User: What surface does the binder cover on this response regulator transcription factor from Cephaloticoccus sp.?

Target, possibly one domain of the protein: MLSFGSESKSVAAPATLAPTMSWRDFSASAAINAPLLEKLSPAEQAVALQLAQGLSNAEIARVLGKSKFTVKSQVSSILIKLGVASRTKLIVLLR

Starting minibinder: SIEEFARSLMEAIDESEDERPPFLFFLFIMAEFDERDARRFGRLFRRLKRRASRRTRRKIRRLFRRVRDFLDDRLDKRLFRAFLREAR

The predicted pose of the binder on its target:
């Protein structure tokens, strides 16, 4: 007979730090969700850090010395790997 | 509340010399919205914009251009368009 006595307490995971409604609180928070970056290749990590700063693909390409095509491809890969539907959702997730 | 978001966005734009931080804040706000929320947010923002200085209105135009250039997803563009139709 299998016996299990684990009681699953609903410990609230640390709330995703949903942004506060205040601009002051948002601007004070600069944290990047670093564990999520570990799911990405090193090249994708570099792109994701630039995305988190709100750079366009053209701007990222310029900063990283890549073509816009390569950046677009890497952004698509990042979206898939992190399970988000859009760049907007990606920025929210990473921040 | 959506009203608080509209006031906070205006404050962010007024206070910031660099448009990127208010731009990021805007994206953050919009990520929680459906289309109905986006329209209401736009109407509330328009009311604040009408009382804004000429300098602030210029910053708003720059911010919206950056948003338009950044978005590449169809649903995000649809939400932004819904907001913009009301905020104009």
């Amino acid at each position: 007979m299998l016996s299990f006595g684990s009681e699953s307490k609903s410990v609230a995971a640390p709330a995703t730090l949903a942004p506060t409604m205040s601009w002051r609180d948002f601007s004070a928070s600069a944290a990047i969700n670093a564990p999520l970056l570990e799911k990405l290749s090193p090249a994708e990590q570099a792109v994701a850090l630039q995305l988190a700063q709100g750079l366009s693909n053209a701007e990222i390409a310029r900063v990283l010395g890549k073509s816009k095509f390569t950046v677009k491809s890497q952004v698509s890969s990042i979206l898939i790997k992190l399970g988000v539907a859009s760049r907007t959702k990606l920025i929210v997730l990473l921040r | 509340s959506i009203e608080e978001f509209a006031r906070s966005l205006m404050e962010a734009i007024d206070e910031s010399e660099d448009e990127r931080p208010p731009f990021l804040f805007f994206l953050f706000i919009m990520a929680e919205f459906d289309e109905r929320d986006a329209r209401r947010f736009g109407r509330l923002f328009r009311r604040l914009k009408r009382r804004a200085s000429r300098r602030t209105r210029r910053k708003i135009r720059r911010l919206f251009r950056r948003v338009r250039d950044f978005l590449d997803d169809r649903l995000d563009k649809r939400l932004f368009r819904a907001f913009l139709r009301e905020a104009r």

Advisor: It covers a hydrophobic patch formed by the target's Trp23, Phe26, Ile91 and Val92, along with the Gly54 loop and the polar stretch from Ser86 to Lys89. All structures and binding effects here come from computation, not measurement.

User: What happens with tryptophan in place of the binder's Glu4 and asparagine in place of Arg20?

Advisor: The predicted effect is neutral, so neither is kept. Trp4 only grazes the target around Thr20, while Asn20 loses most of arginine's contact with target Gln53.

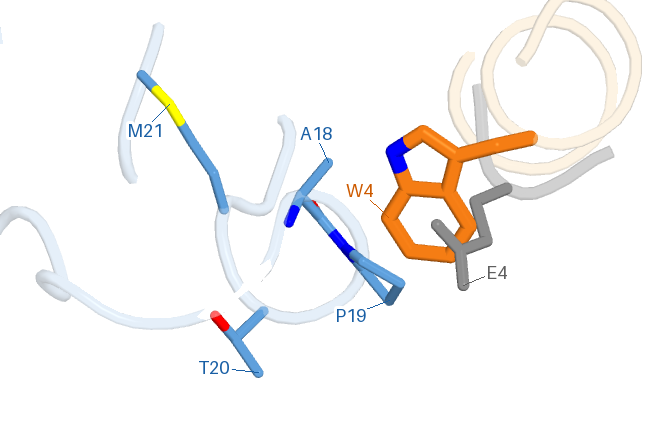
Tryptophan (orange) in place of Glu4 (gray), near target Pro19, Thr20 and Met21 (blue). Throughout, dashed lines are the polar contacts of just the one model drawn; the text goes by what most predictions agree on, which may be fewer bonds.

User: And leucine in place of Asp73, with arginine in place of Asp76?

Advisor: The predicted effect is strongly negative, and the variant cannot be placed reliably. Asp73 lay against target Ser86, and Asp76 hydrogen-bonded to Ser86 and Thr88. Those hydroxyls probably favor small acceptors over greasy or long, positive side chains.

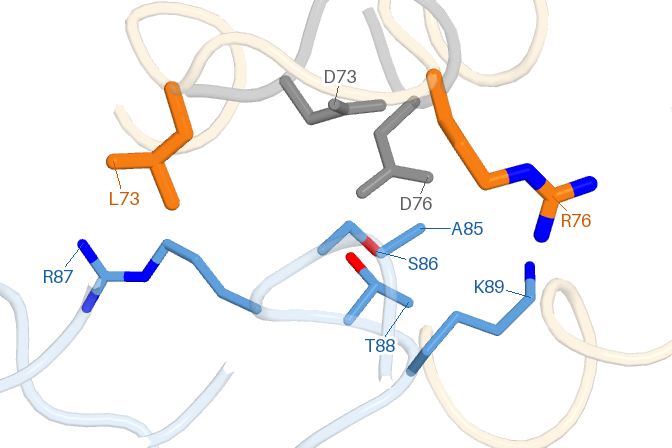
Leucine in place of Asp73 and arginine in place of Asp76, overlaid on the earlier pose near target Ser86 and Thr88.

User: Asparagine in place of Ser16 and tyrosine in place of Phe70?

Advisor: Predicted binding hardly changes. Position 16 still brushes target Trp23. Tyr70 keeps the ring's contacts and adds hydrogen bonds with target Leu51 and Arg87, but binder Asp72 loses its salt bridge to Arg87, perhaps offsetting them.

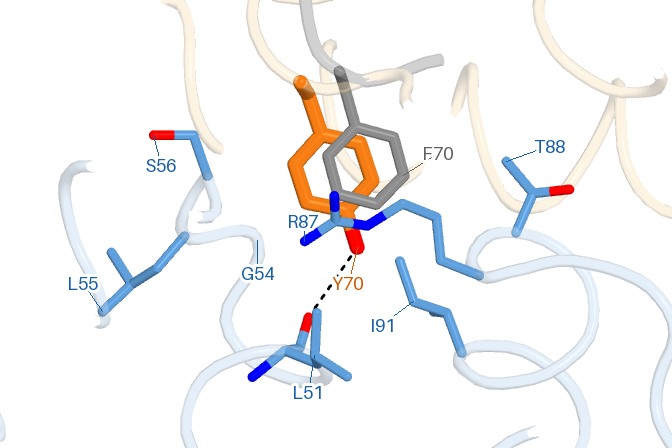
Tyrosine in place of Phe70, among target Leu51, Leu55, Arg87 and Ile91.

User: What about aspartate in place of Ser8 and histidine in place of Phe23?

Advisor: The predicted effect is positive, and this becomes the working design. Ser8 scarcely reached the target, whereas Asp8 hydrogen-bonds to Trp23's backbone. His23 rests against target Gly54 as phenylalanine did, but also bonds to its backbone. Either could help by satisfying exposed backbone groups.

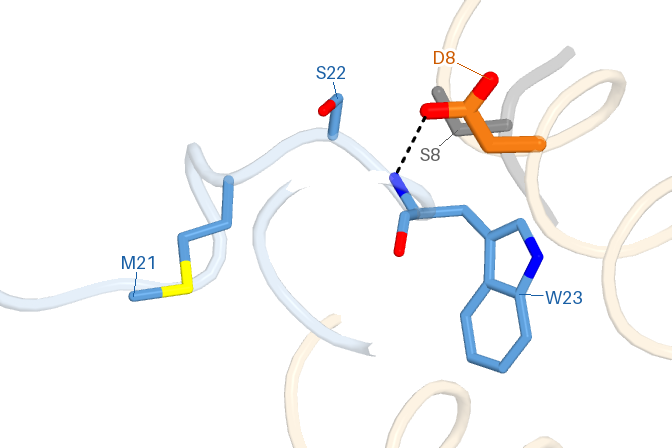
Aspartate in place of Ser8, beside target Ser22 and Trp23.

User: Leucine in place of Glu11 and isoleucine in place of Leu79?

Advisor: Together they have a positive predicted effect and join the working design. Leu11 gives up a salt bridge with target Arg24 but stays against Trp23, whose ring may prefer a nonpolar neighbor. Position 79 makes no lasting target contact either way, though an indirect contribution is possible.

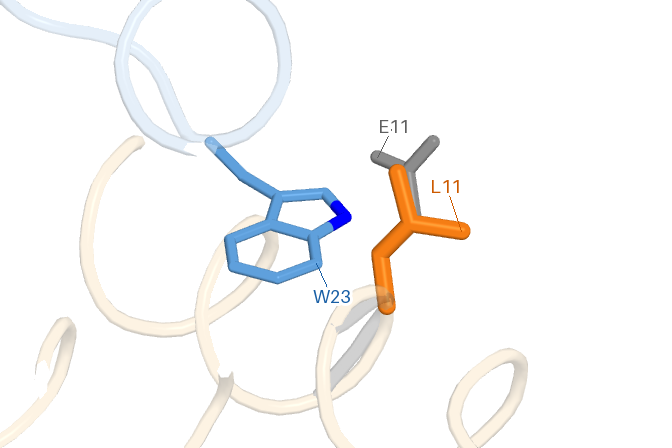
Leucine in place of Glu11 beside target Trp23, with the old binder overlaid on the new pose.

User: Arginine in place of Glu3 and valine in place of Leu24?

Advisor: The prediction is essentially level, so the working design stands. Position 3 stays off the interface. The shorter Val24 no longer reaches target Ile91 but retains Phe26 and Gln53, which apparently suffices.

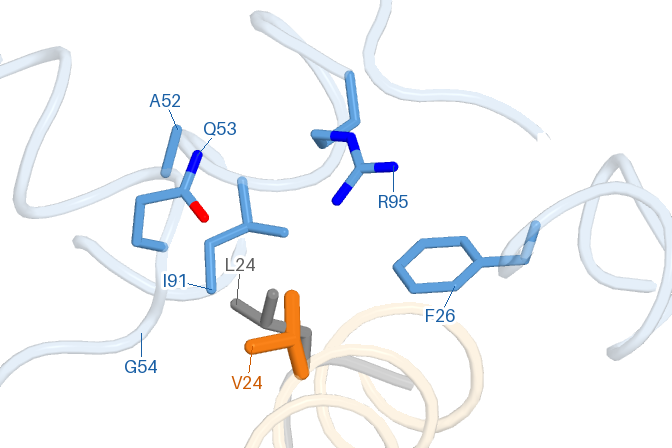
Valine in place of Leu24, near target Phe26, Gln53 and Ile91.

User: How about leucine in place of Phe28 and methionine in place of Arg66?

Advisor: This pair's predicted effect is negative. Leu28 trades target Met21 and Phe26 for Ile91, and Met66 cannot form arginine's salt bridge with target Glu59. The binder shifts, losing hydrogen bonds to target Trp23. Either substitution could be responsible.

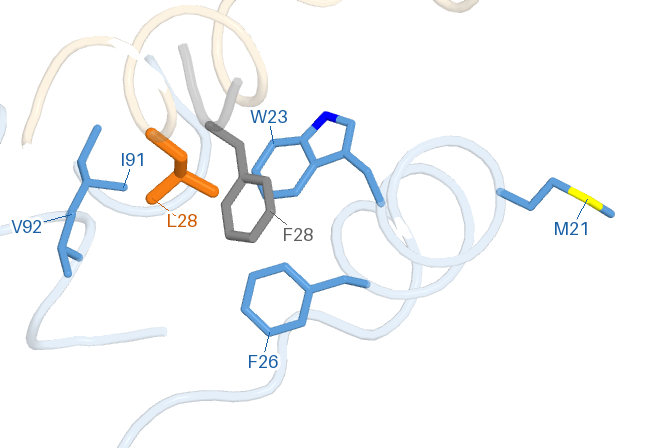
Leucine in place of Phe28, near target Phe26, Ile91 and Val92.

User: Tryptophan in place of Leu24 and methionine in place of Leu27?

Advisor: A large negative effect is predicted, with no trustworthy binding arrangement. Both leucines touched target Ile91, and Leu24 also met Phe26 and Gln53. Tryptophan may be too bulky there, though methionine's part is unresolved.

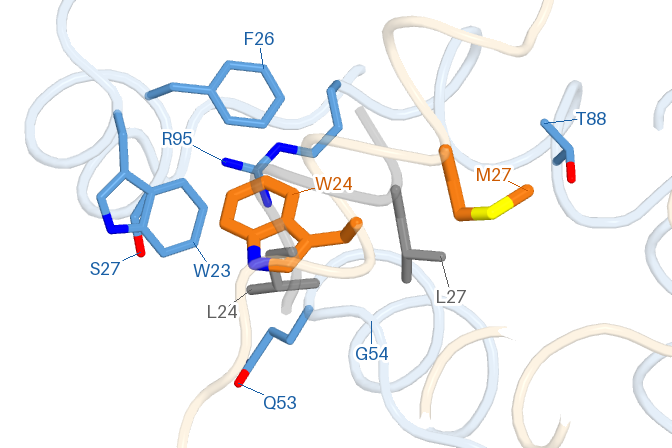
Tryptophan in place of Leu24 and methionine in place of Leu27, near target Phe26, Gln53 and Thr88.

User: Leucine in place of Ala12 and phenylalanine in place of His23?

Advisor: The predicted effect is negative. Phe23 cannot make histidine's hydrogen bond to target Gly54. Leu12 still touches target Trp23, but the binder moves and its Asp8, Leu11 and Glu15 lose interactions there, possibly through crowding.

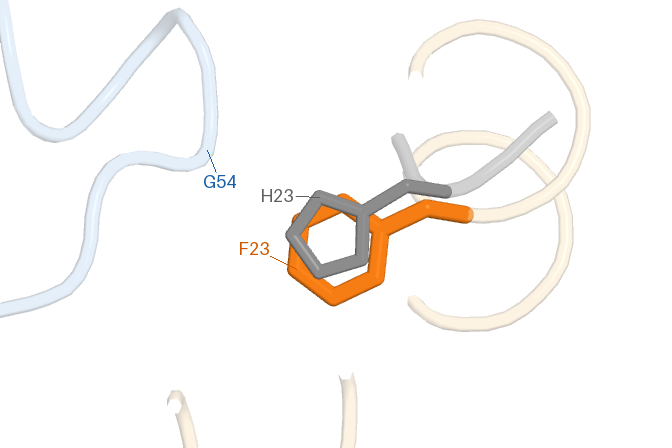
Phenylalanine in place of His23, beside target Gly54.

User: Lysine in place of Glu32 and asparagine in place of Asp72?

Advisor: These come out neutral in the prediction and are left behind. Lys32 gains contact with target Thr20. Asn72 remains against target Arg87 without the salt bridge, so that charge pairing seems dispensable.

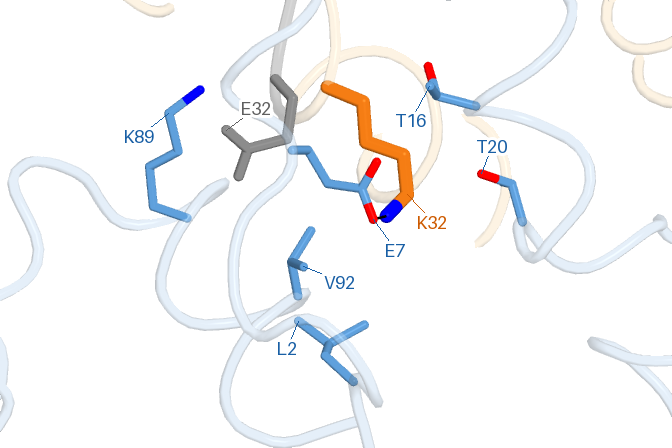
Lysine in place of Glu32, near target Thr20, Lys89 and Val92.

User: Lysine in place of Glu15 and proline in place of Asp69?

Advisor: The predicted effect is sharply negative. Lys15 drops glutamate's hydrogen bond to target Trp23. Pro69 presses closer to target Ser56, while binder His23 loses Gly54. Glu15's bond also vanished in a neutral variant, so proline distorting the fourth helix is a plausible contributor.

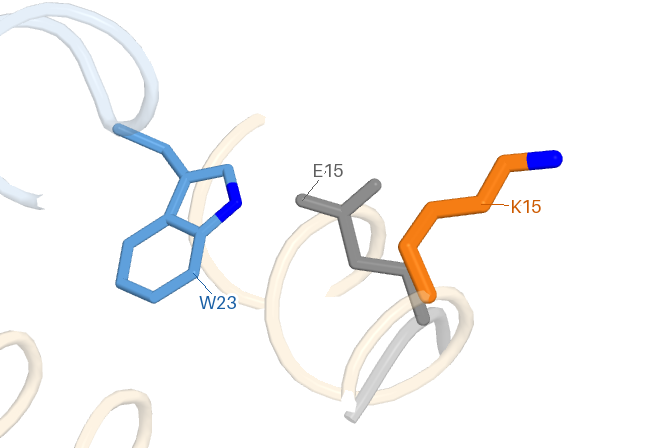
Lysine in place of Glu15, near target Trp23.

User: Leucine in place of Glu3 and asparagine in place of Pro21?

Advisor: No real change is predicted. Position 3 again makes no steady contact, and Asn21 lies against target Trp23 as proline did, suggesting a tolerant position.

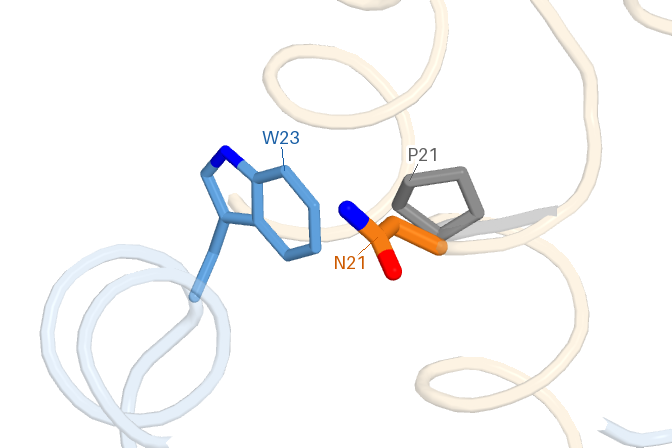
Asparagine in place of Pro21, beside target Trp23.

User: Glutamine in place of Phe5 and leucine in place of Pro21?

Advisor: Here the predicted effect is positive, and both enter the working design. Phe5 only skimmed the target, whereas Gln5 hydrogen-bonds to its Thr20. Leu21 keeps the contact with target Trp23, perhaps fitting the ring better. Farther away, binder Asp73 and Asp76 gain bonds to the target's backbone, and Asp72 switches its salt bridge from Arg87 to target Lys72.

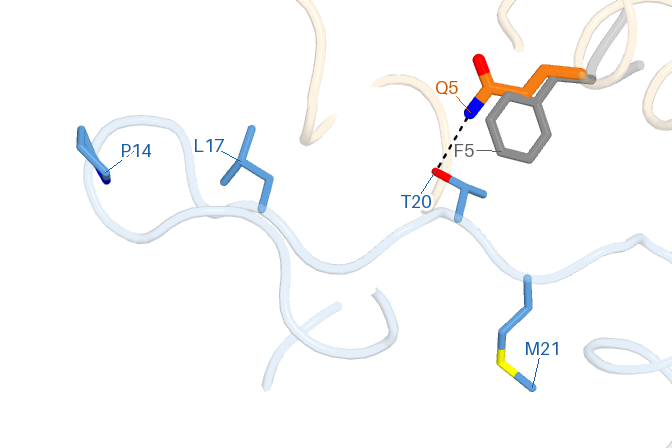
Glutamine in place of Phe5, near target Leu17, Thr20 and Met21.

User: Proline in place of Leu24 and tyrosine in place of Ala31?

Advisor: The pair has a large negative predicted effect. Pro24 retains only target Phe26 and may disturb the second helix. Tyr31 touches target Lys89 and Val92 but loses alanine's backbone hydrogen bond to Lys89, perhaps because its bulk prevents a close approach.

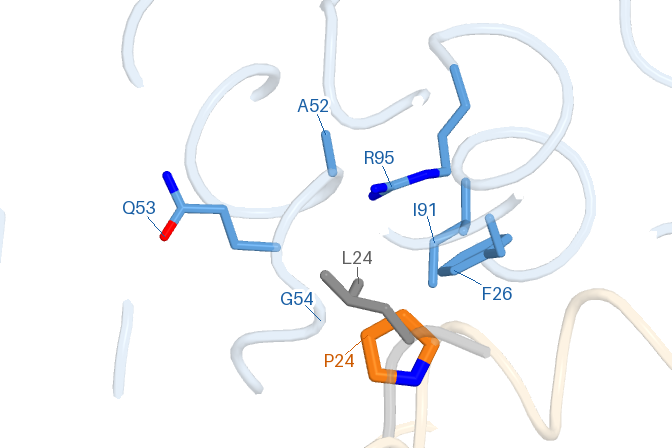
Proline in place of Leu24, near target Phe26, Gln53 and Ile91.

User: Histidine in place of Phe28 and serine in place of Glu32?

Advisor: The predicted effect is negligible, leaving the working design unchanged. His28 loses target Met21 but holds Phe26 and Val92, so another flat ring seems adequate. Ser32 gives up only a glancing contact.

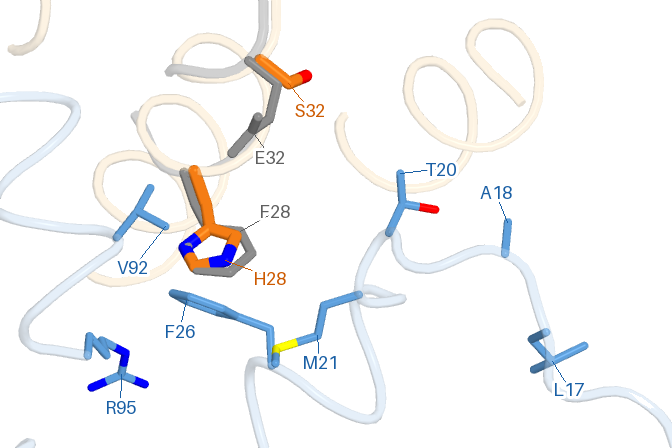
Histidine in place of Phe28 and serine in place of Glu32, near target Met21, Phe26 and Val92.

User: Alanine in place of Leu27 and proline in place of Asp76?

Advisor: The effect is predicted to be strongly negative, and no dependable placement emerges. Leu27 only lightly touched the target, but Asp76 hydrogen-bonded to its Ser86 and Thr88. Proline cannot reproduce those bonds and may strain the fifth helix, though alanine could contribute too.

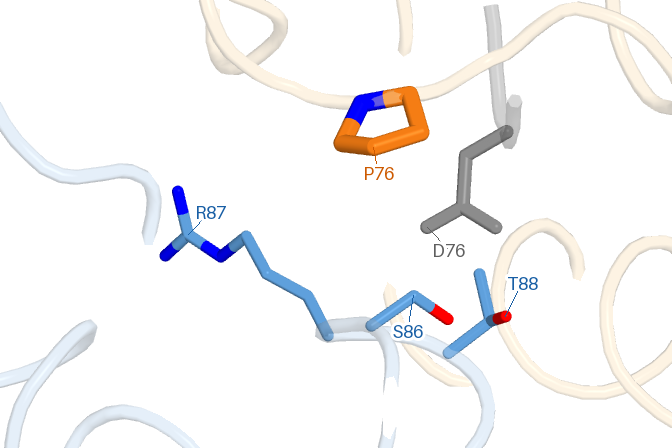
Proline in place of Asp76, overlaid on the earlier pose near target Ser86, Arg87 and Thr88.

User: Which design is best overall, and what does this target want?

Advisor: The best carries Gln5, Asp8, Leu11, Leu21, His23 and Ile79, and is predicted to bind far better than the start: SIEEQARDLMLAIDESEDERLPHLFFLFIMAEFDERDARRFGRLFRRLKRRASRRTRRKIRRLFRRVRDFLDDRLDKRIFRAFLREAR

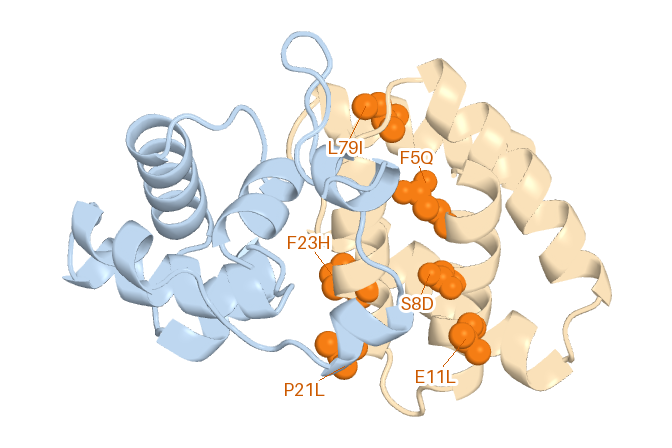
The final complex, target pale blue and binder pale orange, with changed side chains as orange spheres.

The predictions favor surrounding target Trp23 with nonpolar binder residues: Leu11, a small Ala12, Leu21 and Phe25. The patch around target Phe26 suits a modest aliphatic side chain at binder position 24 and a ring at 28, while Phe70 covers target Leu55 and Ile91.

Around these, they favor hydrogen-bonding partners: binder Gln5 for target Thr20, Asp8 and Glu15 for Trp23, His23 for Gly54, and Asp73 and Asp76 for Ser86 through Thr88.

They disfavor variants that replace Asp76 or Leu27, add bulk at 12, 24 or 31, or put proline at 24, 69 or 76. Because the substitutions came in pairs, each individual preference remains an inference.